Target, the SSB domain of single-stranded DNA-binding protein from Bordetella bronchiseptica: VNKVILVGNLGRDPEVRYSPDGAAICNVSIATTSQWKDKASGERREETEWHRVVMYNRLAEIAGEYLKKGRSVYIEGRLKTRKWQDKDTGADRYSTEIVADQMQMLG

Starting antibody Fv: VH: EVQLVQSGAEVKKPGASVKVSCKASGYTFKDHEMHWVRQAPGQGLEWIGGILVIFGFKKYRQKFQGRVTMTADTSTSTVYMELSSLRSEDTAVYYCARTIDGDLKKKGVYAMDVWGQGTLVTVSS VL: DVQVTQSPSSLSASVGDRVTITCRSSQSLYASNRRYFLSWYLHKPGKAPQLLIYEVSKRASGVPDRFSGSGSGTDFTLTISSLQPEDFATYYCMQQSVSTATFGQGTKVEIK

Folding the sequences together gives this model.
């Protein structure tokens, strides 16, 4: 099973671009924040993780129109790792993204 | 058989509000956008706004921003449009219309293929 | 912000005539969307509007093949190849995006 569920906030406005055949591609960055208490020190800790989320087609068109920086969202999707080449060094690089199947604006 | 059936004609005084309903049948209600379009006497068609039912997202033409509210009730497959602070120039036939395709996994198709019969709203003193 | 202007505002024609109506948008949508969401509607008094053409040139279900659409960039055309008695009506083009729509002012086609 390859399944991702996120509840978090947009870090900036969505970026929308189009493939040559007119299919929309929407990229968003979603922040999730975890809080816990450090057993050793007793201090409260906080960690923010940033997730690369991509949406396609009508879902992407909708996301680009309606989502804004700071908006709280629910995302369902799957992990996908892409290979690409660094233009400066020529080295192979890998990026893991979440390909969204569903989205819901919260609050 | 896809149908959009609107509420009946209304007569209102200036300053009042009107709420027009649009009941959908024959398709998956949540999957399609619903739009409202009006035609005043002697005028062309004018888009008022739309609601993306599955998400509850709304957009209104700027001139109606602050006066119009669109809502949907998925339990009755009904969309409502409420227009407040009515003026005589709001006298018009109001139509609801759905978009062709709601599939999120496909490219959007943005045209209005099924229309309601229209609701006459008359604003007079 | 997209404005849509039709030409002419009205015309008179006889049954059998070829009729051409043009629609111009204030800006090209192709570069931003890679697709044109321009549609054409027929409207008669006392009836709801009827979709004729969507995505510039695709006929809606049940629409006769005498109706055709074409265009690109900012300029779009509806053509009725041989006008029939039931075709006397007002025609509207509409440009739509994901959430917004803009109608042209209409073209009234009258019998001569």
């Amino acid at each position: 099973v390859n399944k991702v569920i996120l509840v978090g906030n947009l870090g900036r406005d969505p970026e929308v671009r189009y493939s040559p055949d007119g299919a929309a591609i929407c990229n968003v960055s979603i922040a999730t924040t975890s809080q816990w208490k450090d057993k050793a020190s007793g201090e409260r800790r906080e960690e923010t993780e940033w997730h690369r989320v991509v949406m396609y087609n009508r879902l992407a068109e909708i996301a680009g129109e309606y989502l804004k920086k700071g908006r709280s969202v629910y995302i369902e999707g799957r992990l996908k790792t892409r290979k690409w080449q660094d233009k400066d060094t020529g080295a192979d690089r890998y990026s893991t993204e979440i390909v969204a199947d569903q989205m819901q604006m919260l609050g | 058989e896809v149908q959009l059936v609107q509420s009946g004609a209304e007569v209102k005084k200036p300053g009042a509000s009107v709420k027009v309903s649009c009941k959908a049948s024959g398709y998956t209600f949540k999957d399609h956008e619903m739009h409202w379009v009006r035609q005043a006497p002697g005028q062309g068609l004018e888009w008022i706004g739309g609601i993306l039912v599955i998400f509850g997202f709304k957009k209104y033409r700027q001139k109606f921003q602050g006066r119009v509210t669109m809502t949907a009730d998925t339990s009755t497959s009904t969309v409502y449009m409420e227009l407040s602070s009515l003026r005589s120039e709001d006298t018009a036939v109001y139509y609801c219309a759905r978009t062709i395709d709601g599939d999120l996994k496909k490219k959007g198709v943005y045209a209005m293929d099924v229309w309601g019969q229209g609701t006459l709203v008359t604003v007079s003193s | 912000d997209v404005q849509v202007t039709q030409s002419p505002s009205s015309l008179s024609a006889s049954v059998g005539d070829r009729v051409t109506i043009t629609c111009r948008s204030s800006q090209s949508l192709y570069a931003s969307n890679r697709r044109y969401f321009l549609s054409w509607y027929l409207h008669k008094p006392g009836k709801a509007p009827q979709l004729l053409i969507y995505e510039v040139s695709k006929r809606a279900s049940g629409v006769p093949d005498r109706f055709s659409g074409s265009g690109s960039g900012t300029d779009f055309t509806l053509t009725i190849s041989s006008l029939q008695p039931e075709d006397f009506a007002t025609y509207y083009c509409m440009q739509q995006s994901v959430s917004t729509a803009t109608f042209g002012q209409g073209t009234k086609v009258e019998i001569k």

Every structure and outcome here is a computed prediction, and no binding has been measured.

Step 1 swaps R to K at position L:34 (H: and L: mark the antibody chains, target residues have no prefix, and each chain is numbered sequentially). The variant is predicted to bind about as tightly as the start, which remains the current lead. Either basic side chain in this CDR-L1 position rests against Y18.

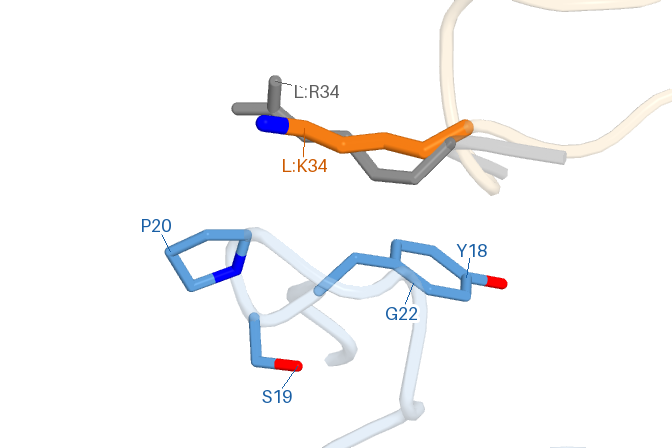
R to K at position L:34 near Y18, S19, P20 and G22, with the old side chain gray, the new one orange and target residues blue. Here and below, any dashes link polar atoms that lie close in one sampled model; the text follows the consensus of the predictions, so the two can differ.

Step 2, D to W at position H:103, is predicted to bind slightly more weakly and is set aside. Both versions of this CDR-H3 residue only graze R58, so the large ring adds little contact of its own. Further along the loop, H:G108 loses its backbone hydrogen bond to E61.

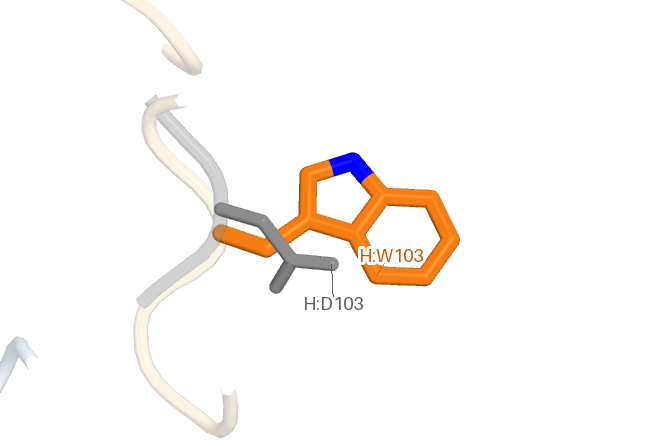
D to W at position H:103, with no target residue near enough to be drawn.

Step 3 pairs L to W at position H:104 with Y to K at position H:110. Predicted binding is far weaker, and neither swap is kept. In the current lead, H:L104 makes backbone hydrogen bonds with R58 and L59, while H:Y110 lies against E61 and hydrogen-bonds to it. The variant cannot be placed reliably on the target, so contacts cannot explain the drop.

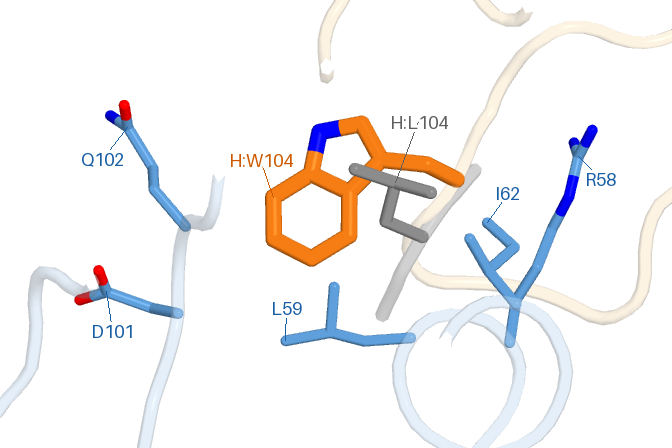
L to W at position H:104, with R58, L59, I62, D101 and Q102.

Step 4 combines F to L at position H:57, K to N at position H:105, K to P at position H:107 and S to E at position L:32. The set is predicted to bind more weakly and is dropped. In CDR-H2, H:L57 still reaches Y66 and M105 but not I62 or M103. H:N105 preserves a backbone bond to N57, and L:E32 gains one with Y18. H:K107 lies along D21, G22 and A23, holding D21 by a salt bridge and a hydrogen bond. Proline trades all this for contact with N57, a plausible cost.

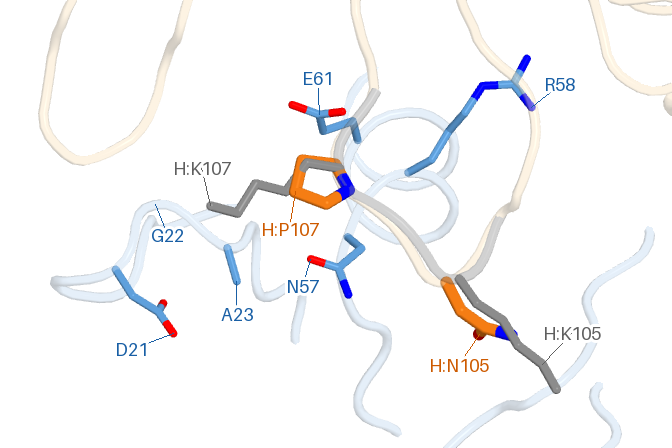
K to P at position H:107 and K to N at position H:105, with D21, G22, A23, N57 and R58.

Step 5 swaps F to A at position H:57 and K to N at position H:105. This design is predicted to bind more tightly and becomes the current lead. Alanine gives up I62 and M103 but still meets Y66 and M105, and nearby H:F55 now reaches M105 too. The bond from H:105 to N57 uses the binder's backbone and survives. A small residue may let H:F55 settle onto the hydrophobic surface, though neither swap is tested alone.

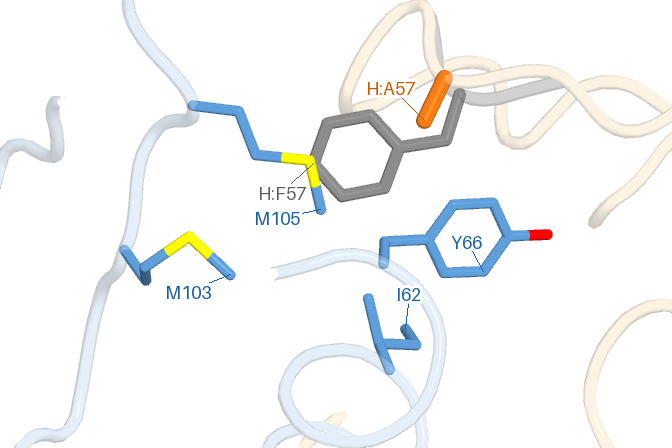
F to A at position H:57, with I62, Y66, M103 and M105.

Step 6 brings E to Q at position H:33, L to I at position H:52, K to T at position H:58 and R to K at position L:34. Predicted binding is slightly tighter, and all four carry forward. H:Q33 loses the glutamate's salt bridge to R58, which pairs with H:D101 instead. H:I52 covers I62 and Y66 as leucine does, and H:58 stays at the fringe of Y66. L:K34 forms a salt bridge with E65, which arginine only brushes, and H:K59 bonds to the E65 backbone. The L:34 swap alone is neutral in step 1, so the source of the gain is unclear.

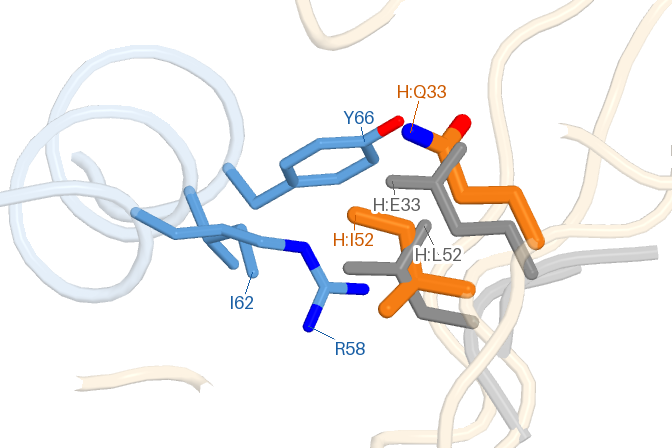
L to I at position H:52 and E to Q at position H:33, with R58, I62 and Y66.

In step 7, with D to G at position H:101, the Fv is predicted to bind slightly more tightly and takes over as the current lead. Glycine gives up both the packing and the salt bridge with R58, so the contacts do not explain the gain. Extra backbone freedom in CDR-H3 is one possibility.

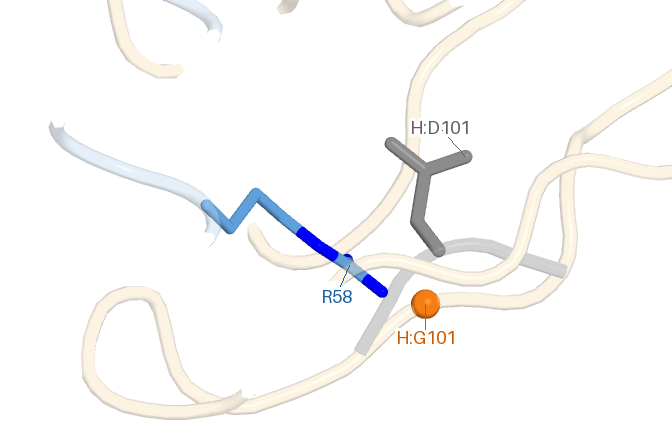
D to G at position H:101, with R58.

Step 8 tries F to V at position H:55 with S to H at position L:99. The pair is predicted to bind far more weakly and is discarded. Valine still touches I62, M103 and M105, even adding a backbone bond to M105, but it offers less hydrophobic surface than a ring. In CDR-L3, histidine stays against E65 and Y66 without serine's hydrogen bond to E65, and H:K59 lets go of both residues. Either swap could be responsible.

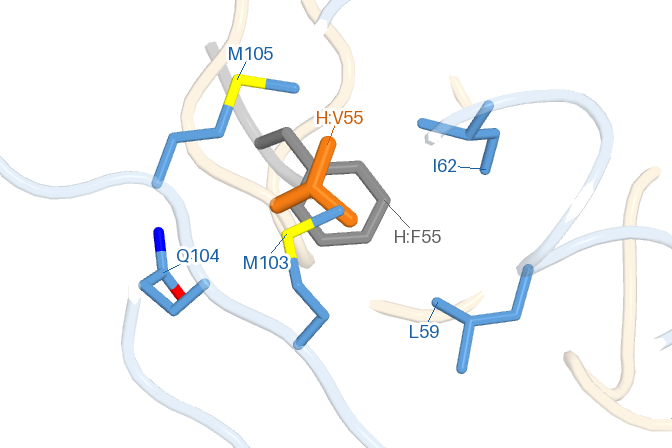
F to V at position H:55, with L59, I62, M103, Q104 and M105.

Step 9 swaps N to Y at position H:105 and K to P at position H:107. Predicted binding weakens, so the current lead stands. Tyrosine keeps the bond to N57 and adds packing and a hydrogen bond at the target's D101. Proline again leaves D21, G22 and A23 for N57, and H:L104 stops packing against L59. These losses may outweigh what tyrosine adds.

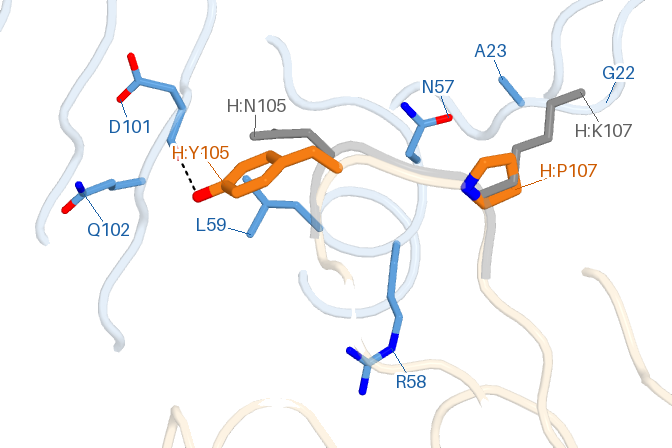
K to P at position H:107 and N to Y at position H:105, with G22, A23, N57, L59 and D101.

Step 10, G to D at position H:101 plus G to N at position H:102, is predicted to bind more weakly and is not kept. Aspartate restores its salt bridge with R58, but H:N102 loses glycine's backbone bond to that arginine, and H:L104 loses its packing with L59. Step 7 suggests a small cost for the aspartate, and a side chain at H:102 may further disturb the loop.

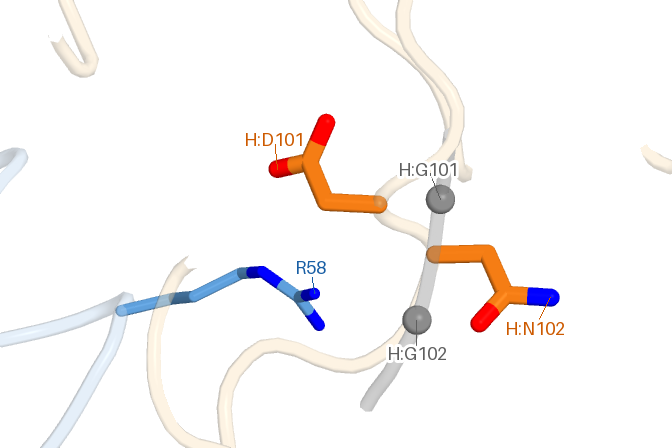
G to D at position H:101 and G to N at position H:102, with R58.

Step 11 swaps K to G at position H:106. Predicted binding is essentially unchanged, and the current lead keeps its lysine. The hydrogen bond with R58 runs between backbones and persists with glycine, which suggests that this side chain contributes little.

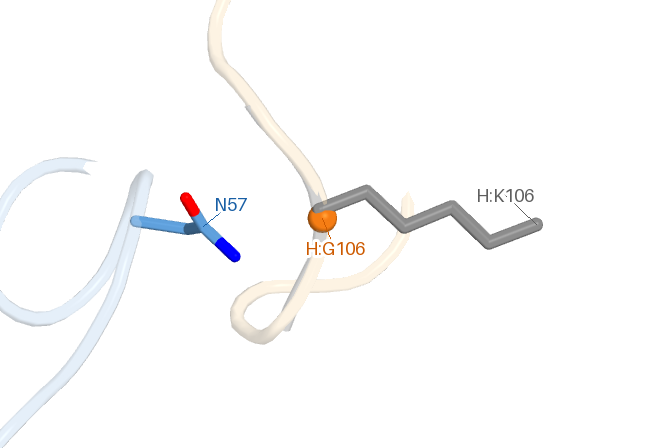
K to G at position H:106, with N57.

Step 12 joins K to P at position H:107 with S to G at position L:32. The result is predicted to bind far more weakly and is set aside. Proline once more abandons the stretch from D21 to A23. L:32 hardly meets the target in either form, but its neighbors change: L:K34 loses E65 and L:R35 loses its backbone bond to Y18, while L:A31 and L:N33 pick up Y18. Both loops may share in the drop.

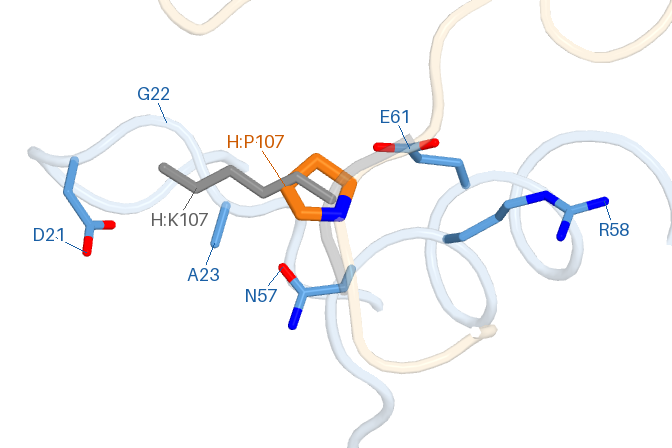
K to P at position H:107, with D21, G22, A23, N57, R58 and E61.

With A to L at position H:57 and S to Y at position L:32, step 13 is predicted to bind more weakly, leaving the current lead in place. Leucine touches Y66 and M105 as alanine does, but H:F55 loses M105, consistent with crowding by a larger neighbor. Tyrosine, like serine, only skims V16, R17 and Y18, though its effect cannot be separated.

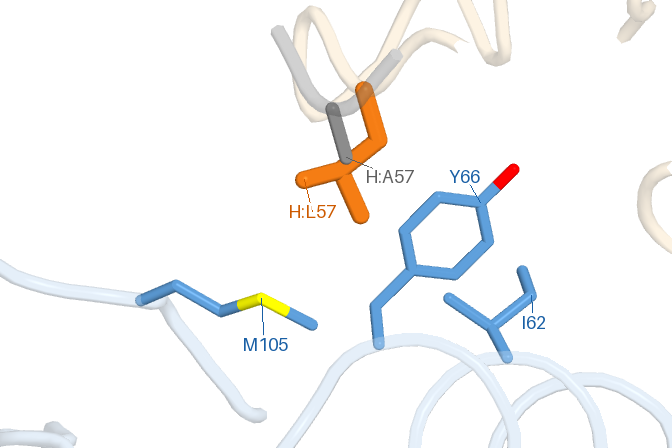
A to L at position H:57, with I62, Y66 and M105.

Step 14 combines A to L at position H:57, K to Y at position H:106, K to Q at position H:107 and K to Y at position L:34. Predicted binding is far weaker, and none is kept. H:F55 again loses M105, while H:Y106 retains the backbone bond with R58. Glutamine holds D21 and A23 but loses G22, and L:Y34 gives up the salt bridge to E65. Several losses probably add up.

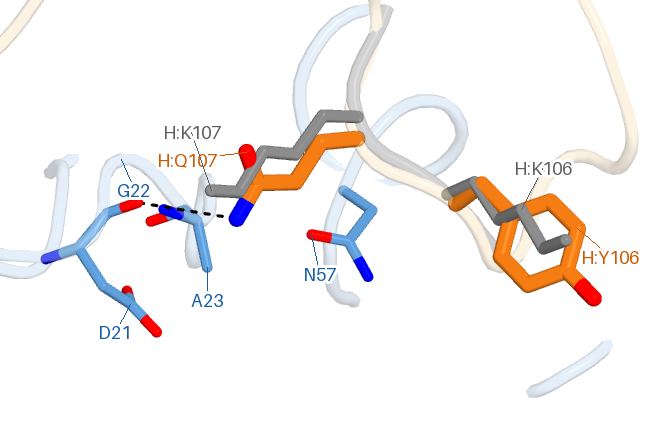
K to Q at position H:107 and K to Y at position H:106, with D21, G22, A23 and N57.

The best design overall is that of step 7, carrying the swaps of steps 5, 6 and 7. It is predicted to bind far more tightly than the start, with a confidently modelled interface.

Final Fv: VH: EVQLVQSGAEVKKPGASVKVSCKASGYTFKDHQMHWVRQAPGQGLEWIGGIIVIFGATKYRQKFQGRVTMTADTSTSTVYMELSSLRSEDTAVYYCARTIGGDLNKKGVYAMDVWGQGTLVTVSS VL: DVQVTQSPSSLSASVGDRVTITCRSSQSLYASNKRYFLSWYLHKPGKAPQLLIYEVSKRASGVPDRFSGSGSGTDFTLTISSLQPEDFATYYCMQQSVSTATFGQGTKVEIK

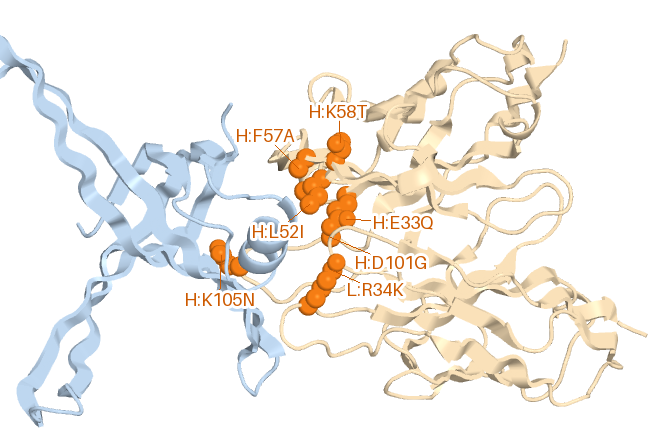
The final complex, with the target pale blue, the binder pale orange and side chains that differ from the start as orange spheres.

The predictions favor hydrophobic cover for I62, Y66, M103 and M105: an aliphatic residue at H:52, phenylalanine at H:55 and a small neighbor such as alanine at H:57. The helix's acidic residues suit hydrogen-bond donors and positive charge, with H:Y110 at E61 and L:S99 and L:K34 at E65. Around N57, R58 and L59, CDR-H3 works largely through its backbone. Glycines at H:101 and H:102 and leucine at H:104 are favored, H:106 tolerates losing its side chain, and a salt bridge to R58 appears unnecessary. Lysine is the preferred residue at H:107, reaching toward D21.

The predictions lean against tryptophan at H:103 or H:104, proline at H:107, lysine at H:110, bulk at H:57, valine at H:55 and histidine at L:99, although only the H:103 swap among these is tested alone.